# Substitutions in a minibinder against a Rikenellaceae DUF2007 protein

The binder covers a mostly helical surface of a DUF2007 domain-containing protein from Rikenellaceae. One helix presents isoleucine and valine side chains among polar ones, flanked by a short strand and the end of another helix. Nothing here is assayed; all structures and effects on binding are computed.

Target sequence: MKVVQKFDNAISANICKGVLEENGVPAFVLGENLVWSTGAVNTDLVSIEVVVDDSLYDEAMRILGSEPSGQEIRQN

Starting binder, 86 residues: NLPEEEMIYYLVEKYPRVIKRFLRRLLYEIIIIRKSGSPSRETRREIRKIIKEAIKLLRIILRRAGLSKEDRREFKELLKDYERLL

In silico complex, binder last:
Amino acid sequence: MKVVQKFDNAISANICKGVLEENGVPAFVLGENLVWSTGAVNTDLVSIEVVVDDSLYDEAMRILGSEPSGQEIRQN
Amino acid sequence: NLPEEEMIYYLVEKYPRVIKRFLRRLLYEIIIIRKSGSPSRETRREIRKIIKEAIKLLRIILRRAGLSKEDRREFKELLKDYERLL
């Protein structure tokens, strides 16, 4: 598993996961419980990570508009 | 958070439907828990925190000048719905 993005809140992390899954890339949120599915709460917001399988990392980064460093990516 | 905002702006442009669907689903889950779930005091406090986080995100989204008029209207409606729950 590789981290594609870090967030300081569960909502943004789950939106990121939802975008990846809409595009056929399974993704998982680490560091926080999924709030919307159970009503269970965890307010320890140290760092919430979205991860994908290593083999899907490059595809995930393209979907999110973020290319790995050292590859041909759009620059500001 | 700057990197989070940059990603959110990109995702709003490319996948506004996914974001709207998620925020609408979360809204409905909150309504169900508050009306039917008999949440504890702690759970009610955490739901309020989640509502505030959703409002914060919606305000970030609505600062984006590139939203279509339809998407802007829908995100404004979602913001109003979350604010009514607060």
């Amino acid at each position: 598993m590789k981290v594609v993005q870090k967030f300081d809140n569960a909502i943004s992390a789950n939106i990121c996961k939802g975008v990846l899954e809409e595009n056929g890339v399974p993704a998982f949120v680490l560091g926080e419980n999924l709030v919307w599915s159970t009503g269970a709460v965890n307010t320890d917001l140290v760092s919430i990570e979205v991860v994908v399988d290593d083999s899907l990392y490059d595809e995930a980064m393209r979907i999110l508009g973020s290319e790995p460093s050292g590859q041909e990516i759009r620059q500001n | 958070n700057l990197p989070e905002e940059e990603m959110i702006y990109y995702l709003v442009e490319k996948y506004p439907r996914v974001i709207k669907r998620f925020l609408r689903r979360l809204l409905y889950e909150i309504i169900i828990i508050r009306k039917s779930g008999s949440p504890s005091r702690e759970t009610r406090r955490e739901i309020r925190k989640i509502i505030k986080e959703a409002i914060k995100l919606l305000r970030i989204i609505l600062r984006r000048a590139g939203l279509s008029k339809e998407d802007r209207r829908e995100f404004k409606e979602l913001l109003k719905d979350y604010e009514r729950l607060l």

Target residues are labelled as such; all others belong to the binder. Initially, Met7, Tyr10 and Leu11 of binder helix 1 gather around target Leu64, and Tyr15, in the following loop, rests on target Val19 and Asn23. Helix 2 runs along target Ile11, Ile15 and Glu22. Each variant is compared with the working design, the best so far.

## Arg17 to Glu, Leu57 to Asp

This pair is evaluated for its effect on binding, and the predicted call is neutral. Position 17 loses its salt bridge to target Glu22. In helix 3, Asp57 hydrogen-bonds to target Asn9 and Ser12, where leucine only grazed the surface. Loss and gain may cancel, and neither substitution is kept.

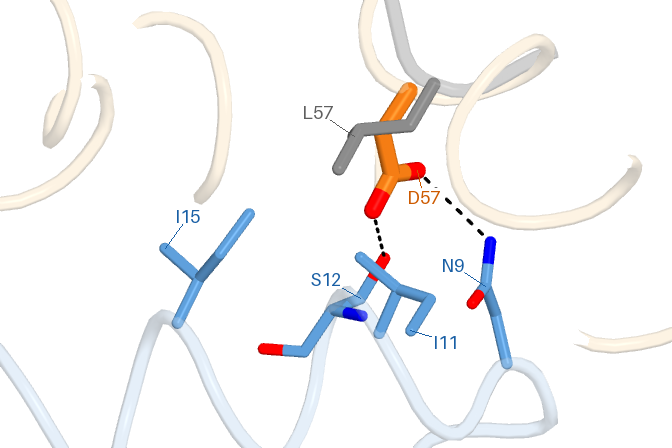
Leu57 to Asp near target Asn9, Ile11, Ser12 and Ile15, with the old side chain gray, the new one orange and target residues blue. Only one of the repeated predictions is pictured each time, with dashes for its possible hydrogen bonds; the text follows the consensus of the predictions, so the two can differ.

## Arg21 to Glu, Leu23 to Met

Modelled with the target, this variant seems no different as a binder. The other salt bridge to target Glu22 disappears, while Met23 settles against target Ile11, which leucine hardly reached. The bridge may matter little, or the packing may compensate. The working design stands.

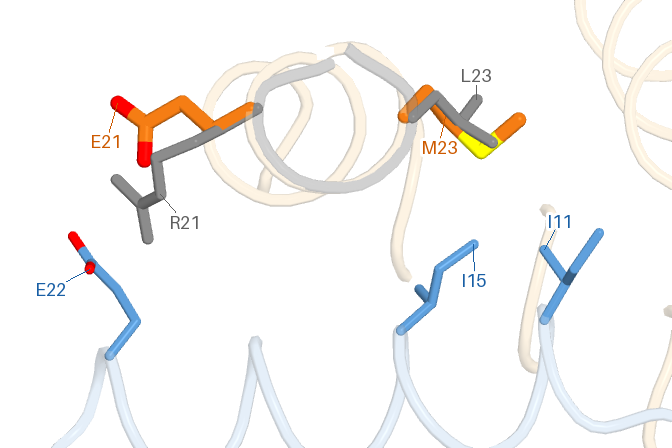
Leu23 to Met and Arg21 to Glu, with target Ile11, Ile15 and Glu22.

## Arg21 to Phe, Leu26 to Ile, Glu29 to Gln

With these substitutions introduced, predicted affinity falls sharply, and all are dropped. Phe21 cannot form the bridge to target Glu22. Leu26 lay against target Ile11 and Trp36, whereas Ile26 only brushes the former, and Gln29 loses a faint contact with the latter. The losses may add up, but none is isolated as the cause.

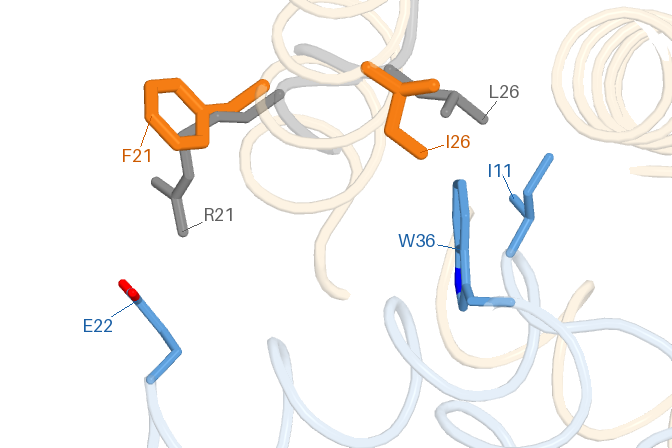
Leu26 to Ile and Arg21 to Phe, with target Ile11, Glu22 and Trp36.

## Arg17 to His, Glu46 to Val

Given these substitutions, the variant is expected to roughly equal the working design. His17 replaces the salt bridge to target Glu22 with a hydrogen bond and packing. Val46 retains target Val41 but loses target Thr43. These look like modest exchanges, and neither is kept.

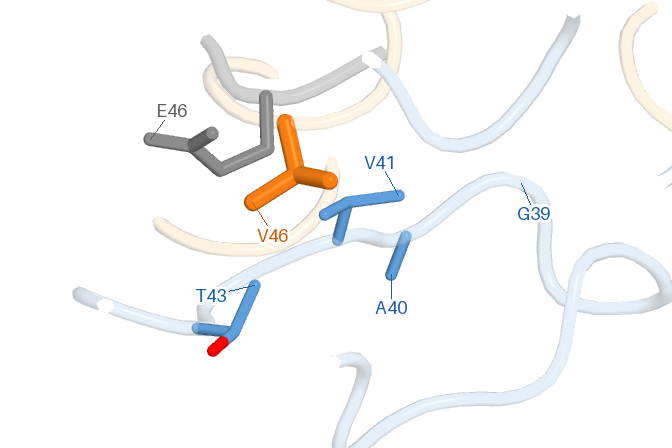
Glu46 to Val, with target Gly39, Ala40, Val41 and Thr43.

## Tyr10 to Phe, Tyr15 to His

The computed verdict on replacing both tyrosines is unfavorable, so they stay. Phe10 preserves the packing against target Leu64 and Gly65, while His15 holds target Val19 but loses target Asn23. A polar imidazole may suit that valine poorly, though the missing Tyr10 hydroxyl could also matter.

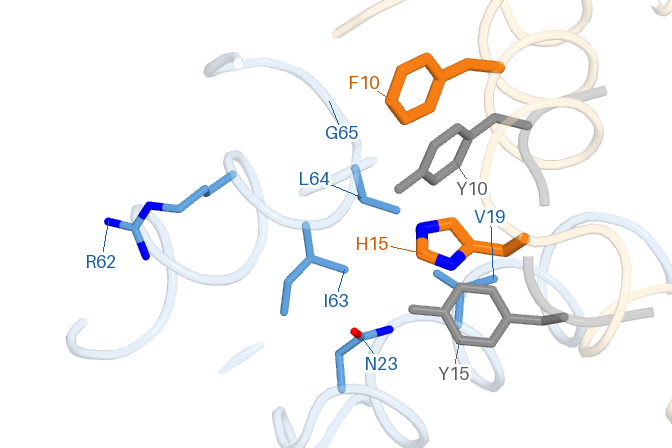
Tyr10 to Phe and Tyr15 to His, with target Val19, Asn23, Arg62, Ile63, Leu64 and Gly65.

## Glu4 to Ser, Ile19 to Val, Thr43 to Glu

In the modelled complex, this variant appears to bind more strongly, and it becomes the working design. Glu4 hydrogen-bonded to target Asn9 but placed its negative charge beside target Asp8. Ser4 sheds both bond and charge while still touching target Phe7. Val19 stays on target Ile15, and Glu43 has no lasting contact where threonine grazed target Gly39. Relief of repulsion is a plausible reason, although the substitutions are not tested separately.

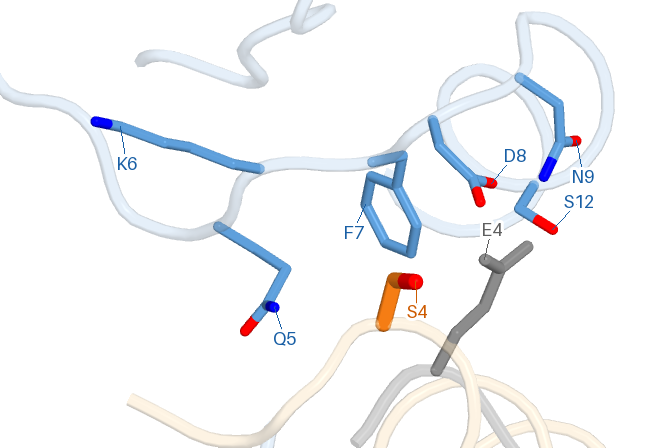
Glu4 to Ser, with target Gln5, Lys6, Phe7, Asp8, Asn9 and Ser12.

## Ser4 to Gly, Tyr10 to Ala

With both side chains trimmed, computed affinity falls. Gly4 only skims target Phe7, Ala10 loses the ring's hold on target Leu64 and Gly65, and the binder shifts. Lost packing probably contributes, and glycine may also loosen helix 1. Neither is retained.

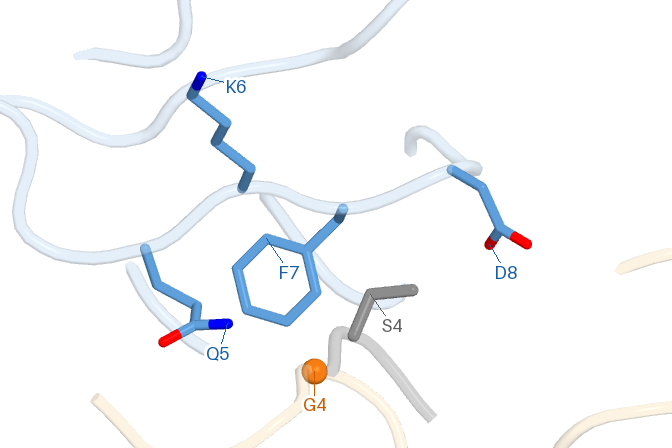
Ser4 to Gly, with target Gln5, Lys6, Phe7 and Asp8.

## Arg21 to Phe, Glu46 to Pro

Given this pair, binding is expected to about match the working design, which stays. The bridge from position 21 to target Glu22 goes again. Position 46 moves from target Trp36, its partner in the working design, to target Val41, and Leu26 picks up the tryptophan. Phe21 alone therefore seems unlikely to explain the earlier steep fall.

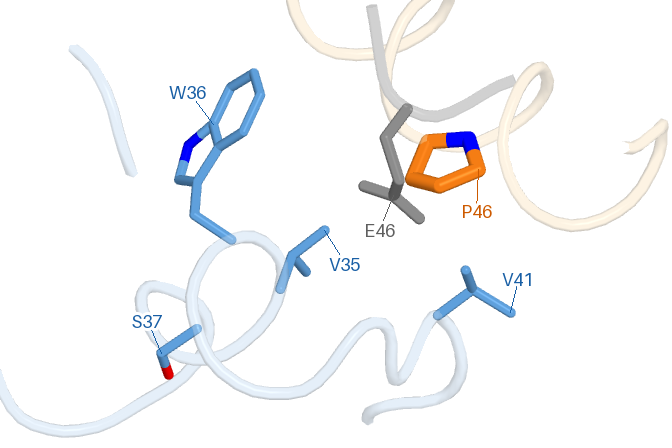
Glu46 to Pro, with target Val35, Trp36, Ser37 and Val41.

## Tyr15 to Val, Lys49 to Thr

Evaluated together, these substitutions are predicted to be neutral, and neither is kept. Val15 stays on target Val19 and, as the binder repositions, trades target Asn23 for target Ile73 and Gln75. Position 49 has no stable contact either way. A smaller hydrophobic residue seems tolerable at position 15.

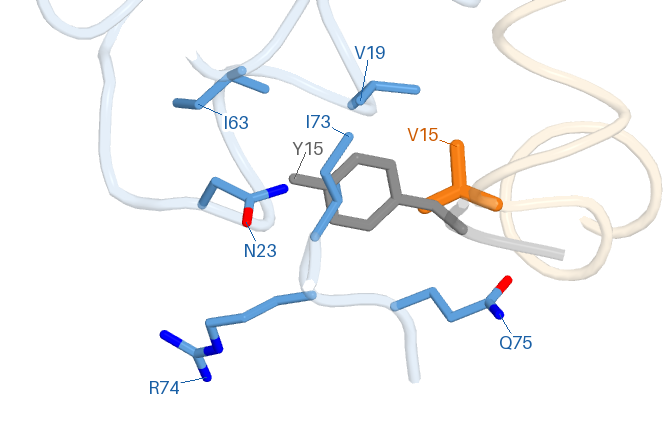
Tyr15 to Val, with target Val19, Asn23, Ile63, Ile73, Arg74 and Gln75.

## Ser4 to Phe, Met7 to Thr, Ala54 to Leu

Modelled in complex, this variant looks a far weaker binder and is discarded. Met7 spanned target Gln5, Phe7 and Leu64, a patch that short, branched threonine scarcely reaches. Phe4 adds packing against target Asp8, Leu54 closes on target Ile11, and the pose moves. Losing methionine may be the cost, but the added bulk could also displace the binder.

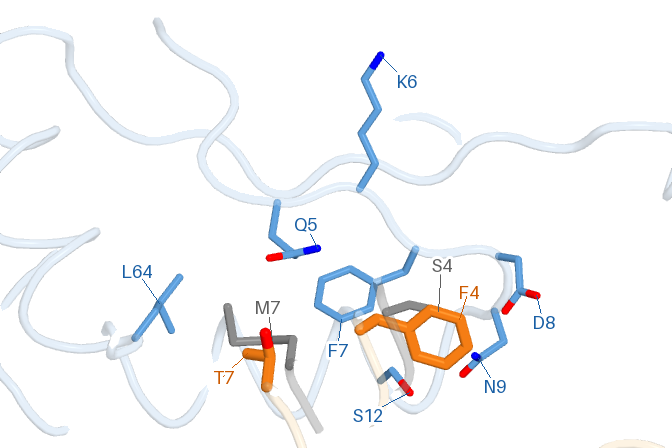
Ser4 to Phe and Met7 to Thr, with target Gln5, Lys6, Phe7, Asp8, Asn9, Ser12 and Leu64.

## Met7 to Gly, Leu26 to Phe

With this pair in place, predicted affinity drops. Gly7 retains only a slight touch on target Gln5, and the binder shifts. Phe26 keeps target Ile11 and adds target Trp36, apparently without making up for the missing methionine. The working design is unchanged.

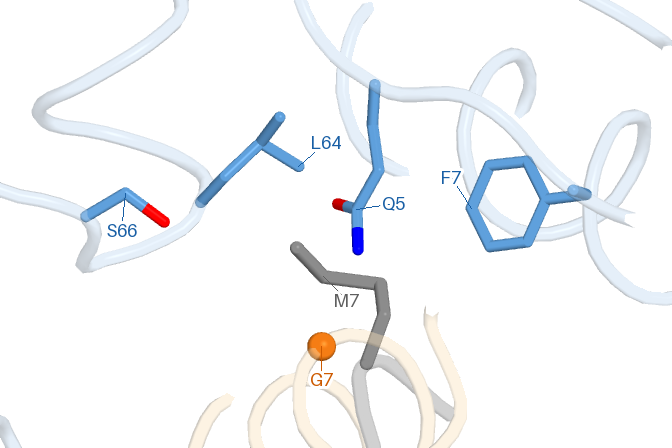
Met7 to Gly, with target Gln5, Phe7, Leu64 and Ser66.

## Met7 to Ser, Tyr15 to Leu

Given these substitutions, the variant is expected to fall far short of the working design and is set aside. It cannot be placed reliably on the target, so no new contacts explain the result. Since valine was tolerated at position 15, suspicion falls on the shortened side chain at position 7.

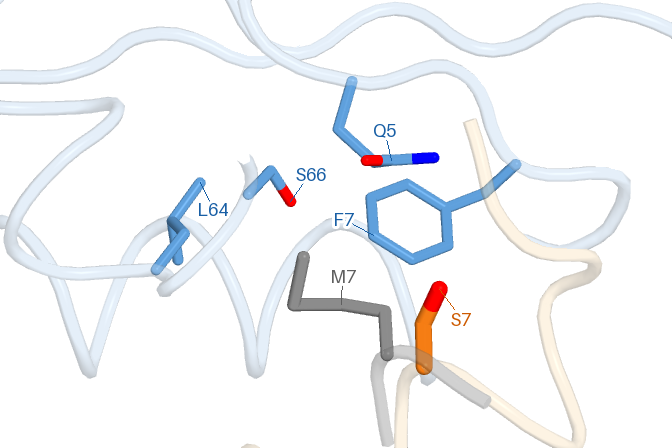
Met7 to Ser, with target Gln5, Phe7, Leu64 and Ser66.

## Leu11 to Met, Tyr15 to Phe

The predicted call on this pair is favorable, and both enter the working design. Leu11 touched target Cys16 and Val19; the longer, flexible Met11 also reaches target Phe7 and Ile15. Phe15 keeps target Val19 and exchanges target Asn23 for target Ile63. Fuller hydrophobic packing from either or both likely explains the gain.

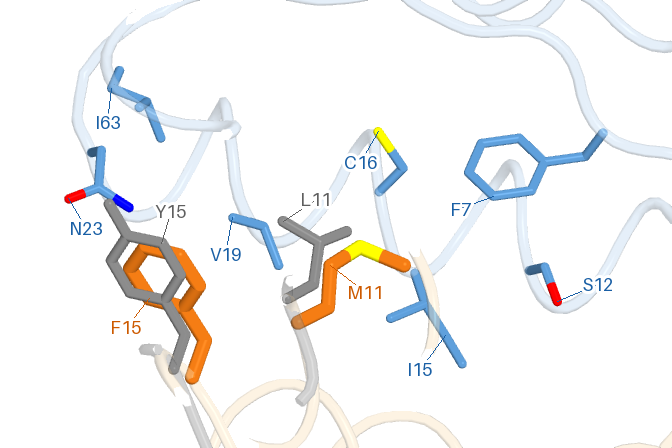
Leu11 to Met and Tyr15 to Phe, with target Phe7, Ser12, Ile15, Cys16, Val19, Asn23 and Ile63.

## Phe22 to Gln, Leu57 to Phe

As modelled, this variant seems a weaker binder and is not kept. Phe22 covered target Ile11, Asn14, Ile15 and Thr38, whereas Gln22 meets only target Ile15. Phe57 holds target Ile11 and adds target Ile15, but losing the broad nonpolar ring at position 22 probably outweighs that.

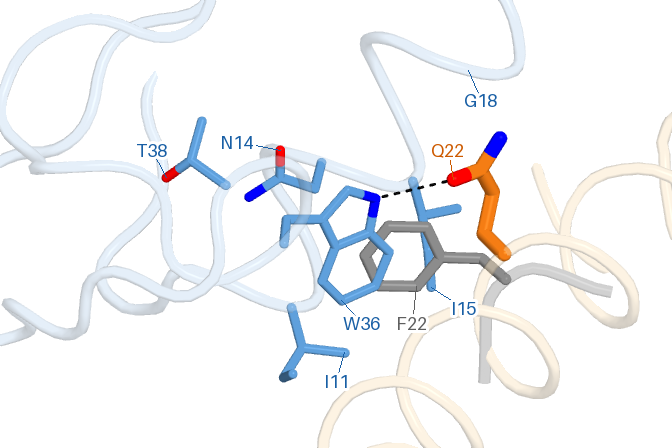
Phe22 to Gln, with target Ile11, Asn14, Ile15, Gly18, Trp36 and Thr38.

## Glu42 to Gly, Leu57 to Gln

With these two introduced, predicted affinity rises, and both are carried forward. Gln57 preserves leucine's packing against target Ile11, adds target Asn9 and hydrogen-bonds to target Ser12. Position 42 has no persistent contact before or after. Glutamine plausibly suits this partly polar patch, though Ser4 also gains hydrogen bonds to target Asp8, and Gly42 could act indirectly.

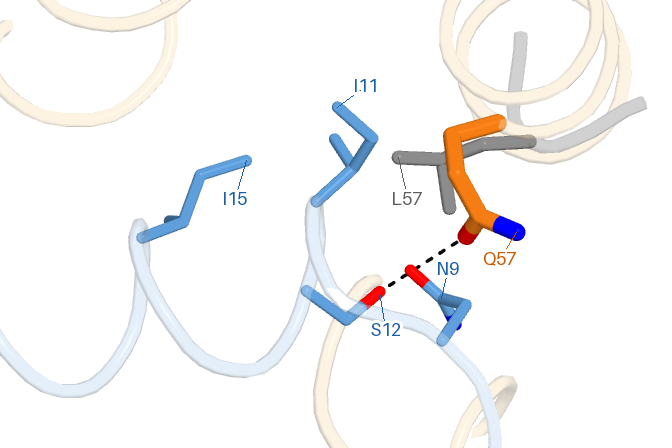
Leu57 to Gln, with target Asn9, Ile11, Ser12 and Ile15.

## Glu29 to Gly, Ile31 to Thr

Given this pair, the variant is expected to bind about as well as the working design. Neither helix 2 position engages the target steadily before or after, which fits the outcome. Neither substitution is adopted.

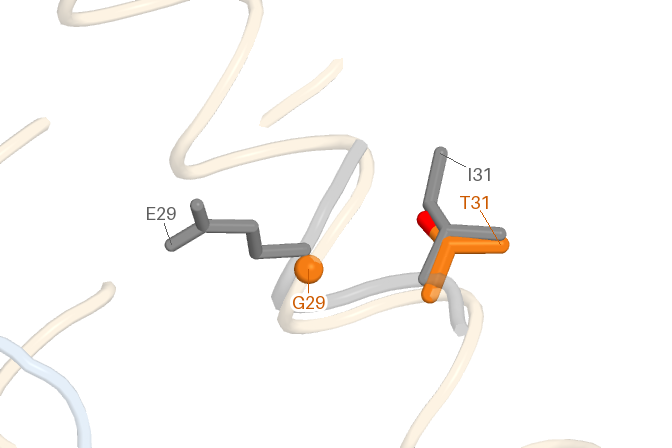
Glu29 to Gly and Ile31 to Thr, with no target residue near enough to draw.

## The resulting design

The best design overall carries Glu4 to Ser, Leu11 to Met, Tyr15 to Phe, Ile19 to Val, Glu42 to Gly, Thr43 to Glu and Leu57 to Gln. It is predicted to bind far better than the start, with a confidently modelled interface.

Final sequence: NLPSEEMIYYMVEKFPRVVKRFLRRLLYEIIIIRKSGSPSRGERREIRKIIKEAIKQLRIILRRAGLSKEDRREFKELLKDYERLL

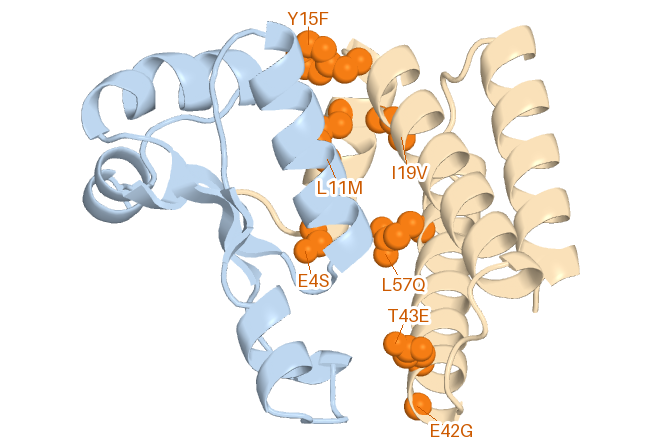
The final complex, with the target pale blue, the binder pale orange and side chains that differ from the start as orange spheres.

## What this target wants from a binder

The predictions favor a broad hydrophobic center, although individual roles are inferred from grouped substitutions. Long, flexible Met7 and Met11 together cover target Phe7, Ile15, Cys16, Val19 and Leu64. Aromatic Tyr10 lies on target Leu64 and Gly65, Phe22 on target Asn14 and Ile15, and a nonpolar residue at position 15 on target Val19.

At the edges, they favor neutral hydrogen-bonding side chains: a small serine at position 4 beside target Asp8, and glutamine at position 57 beside target Ser12. Either salt bridge to target Glu22 appears individually dispensable.

They argue against shortening Met7 or Tyr10, making position 22 polar, or placing an acid beside target Asp8. In these variants, extra bulk elsewhere does not make up for packing lost from the center.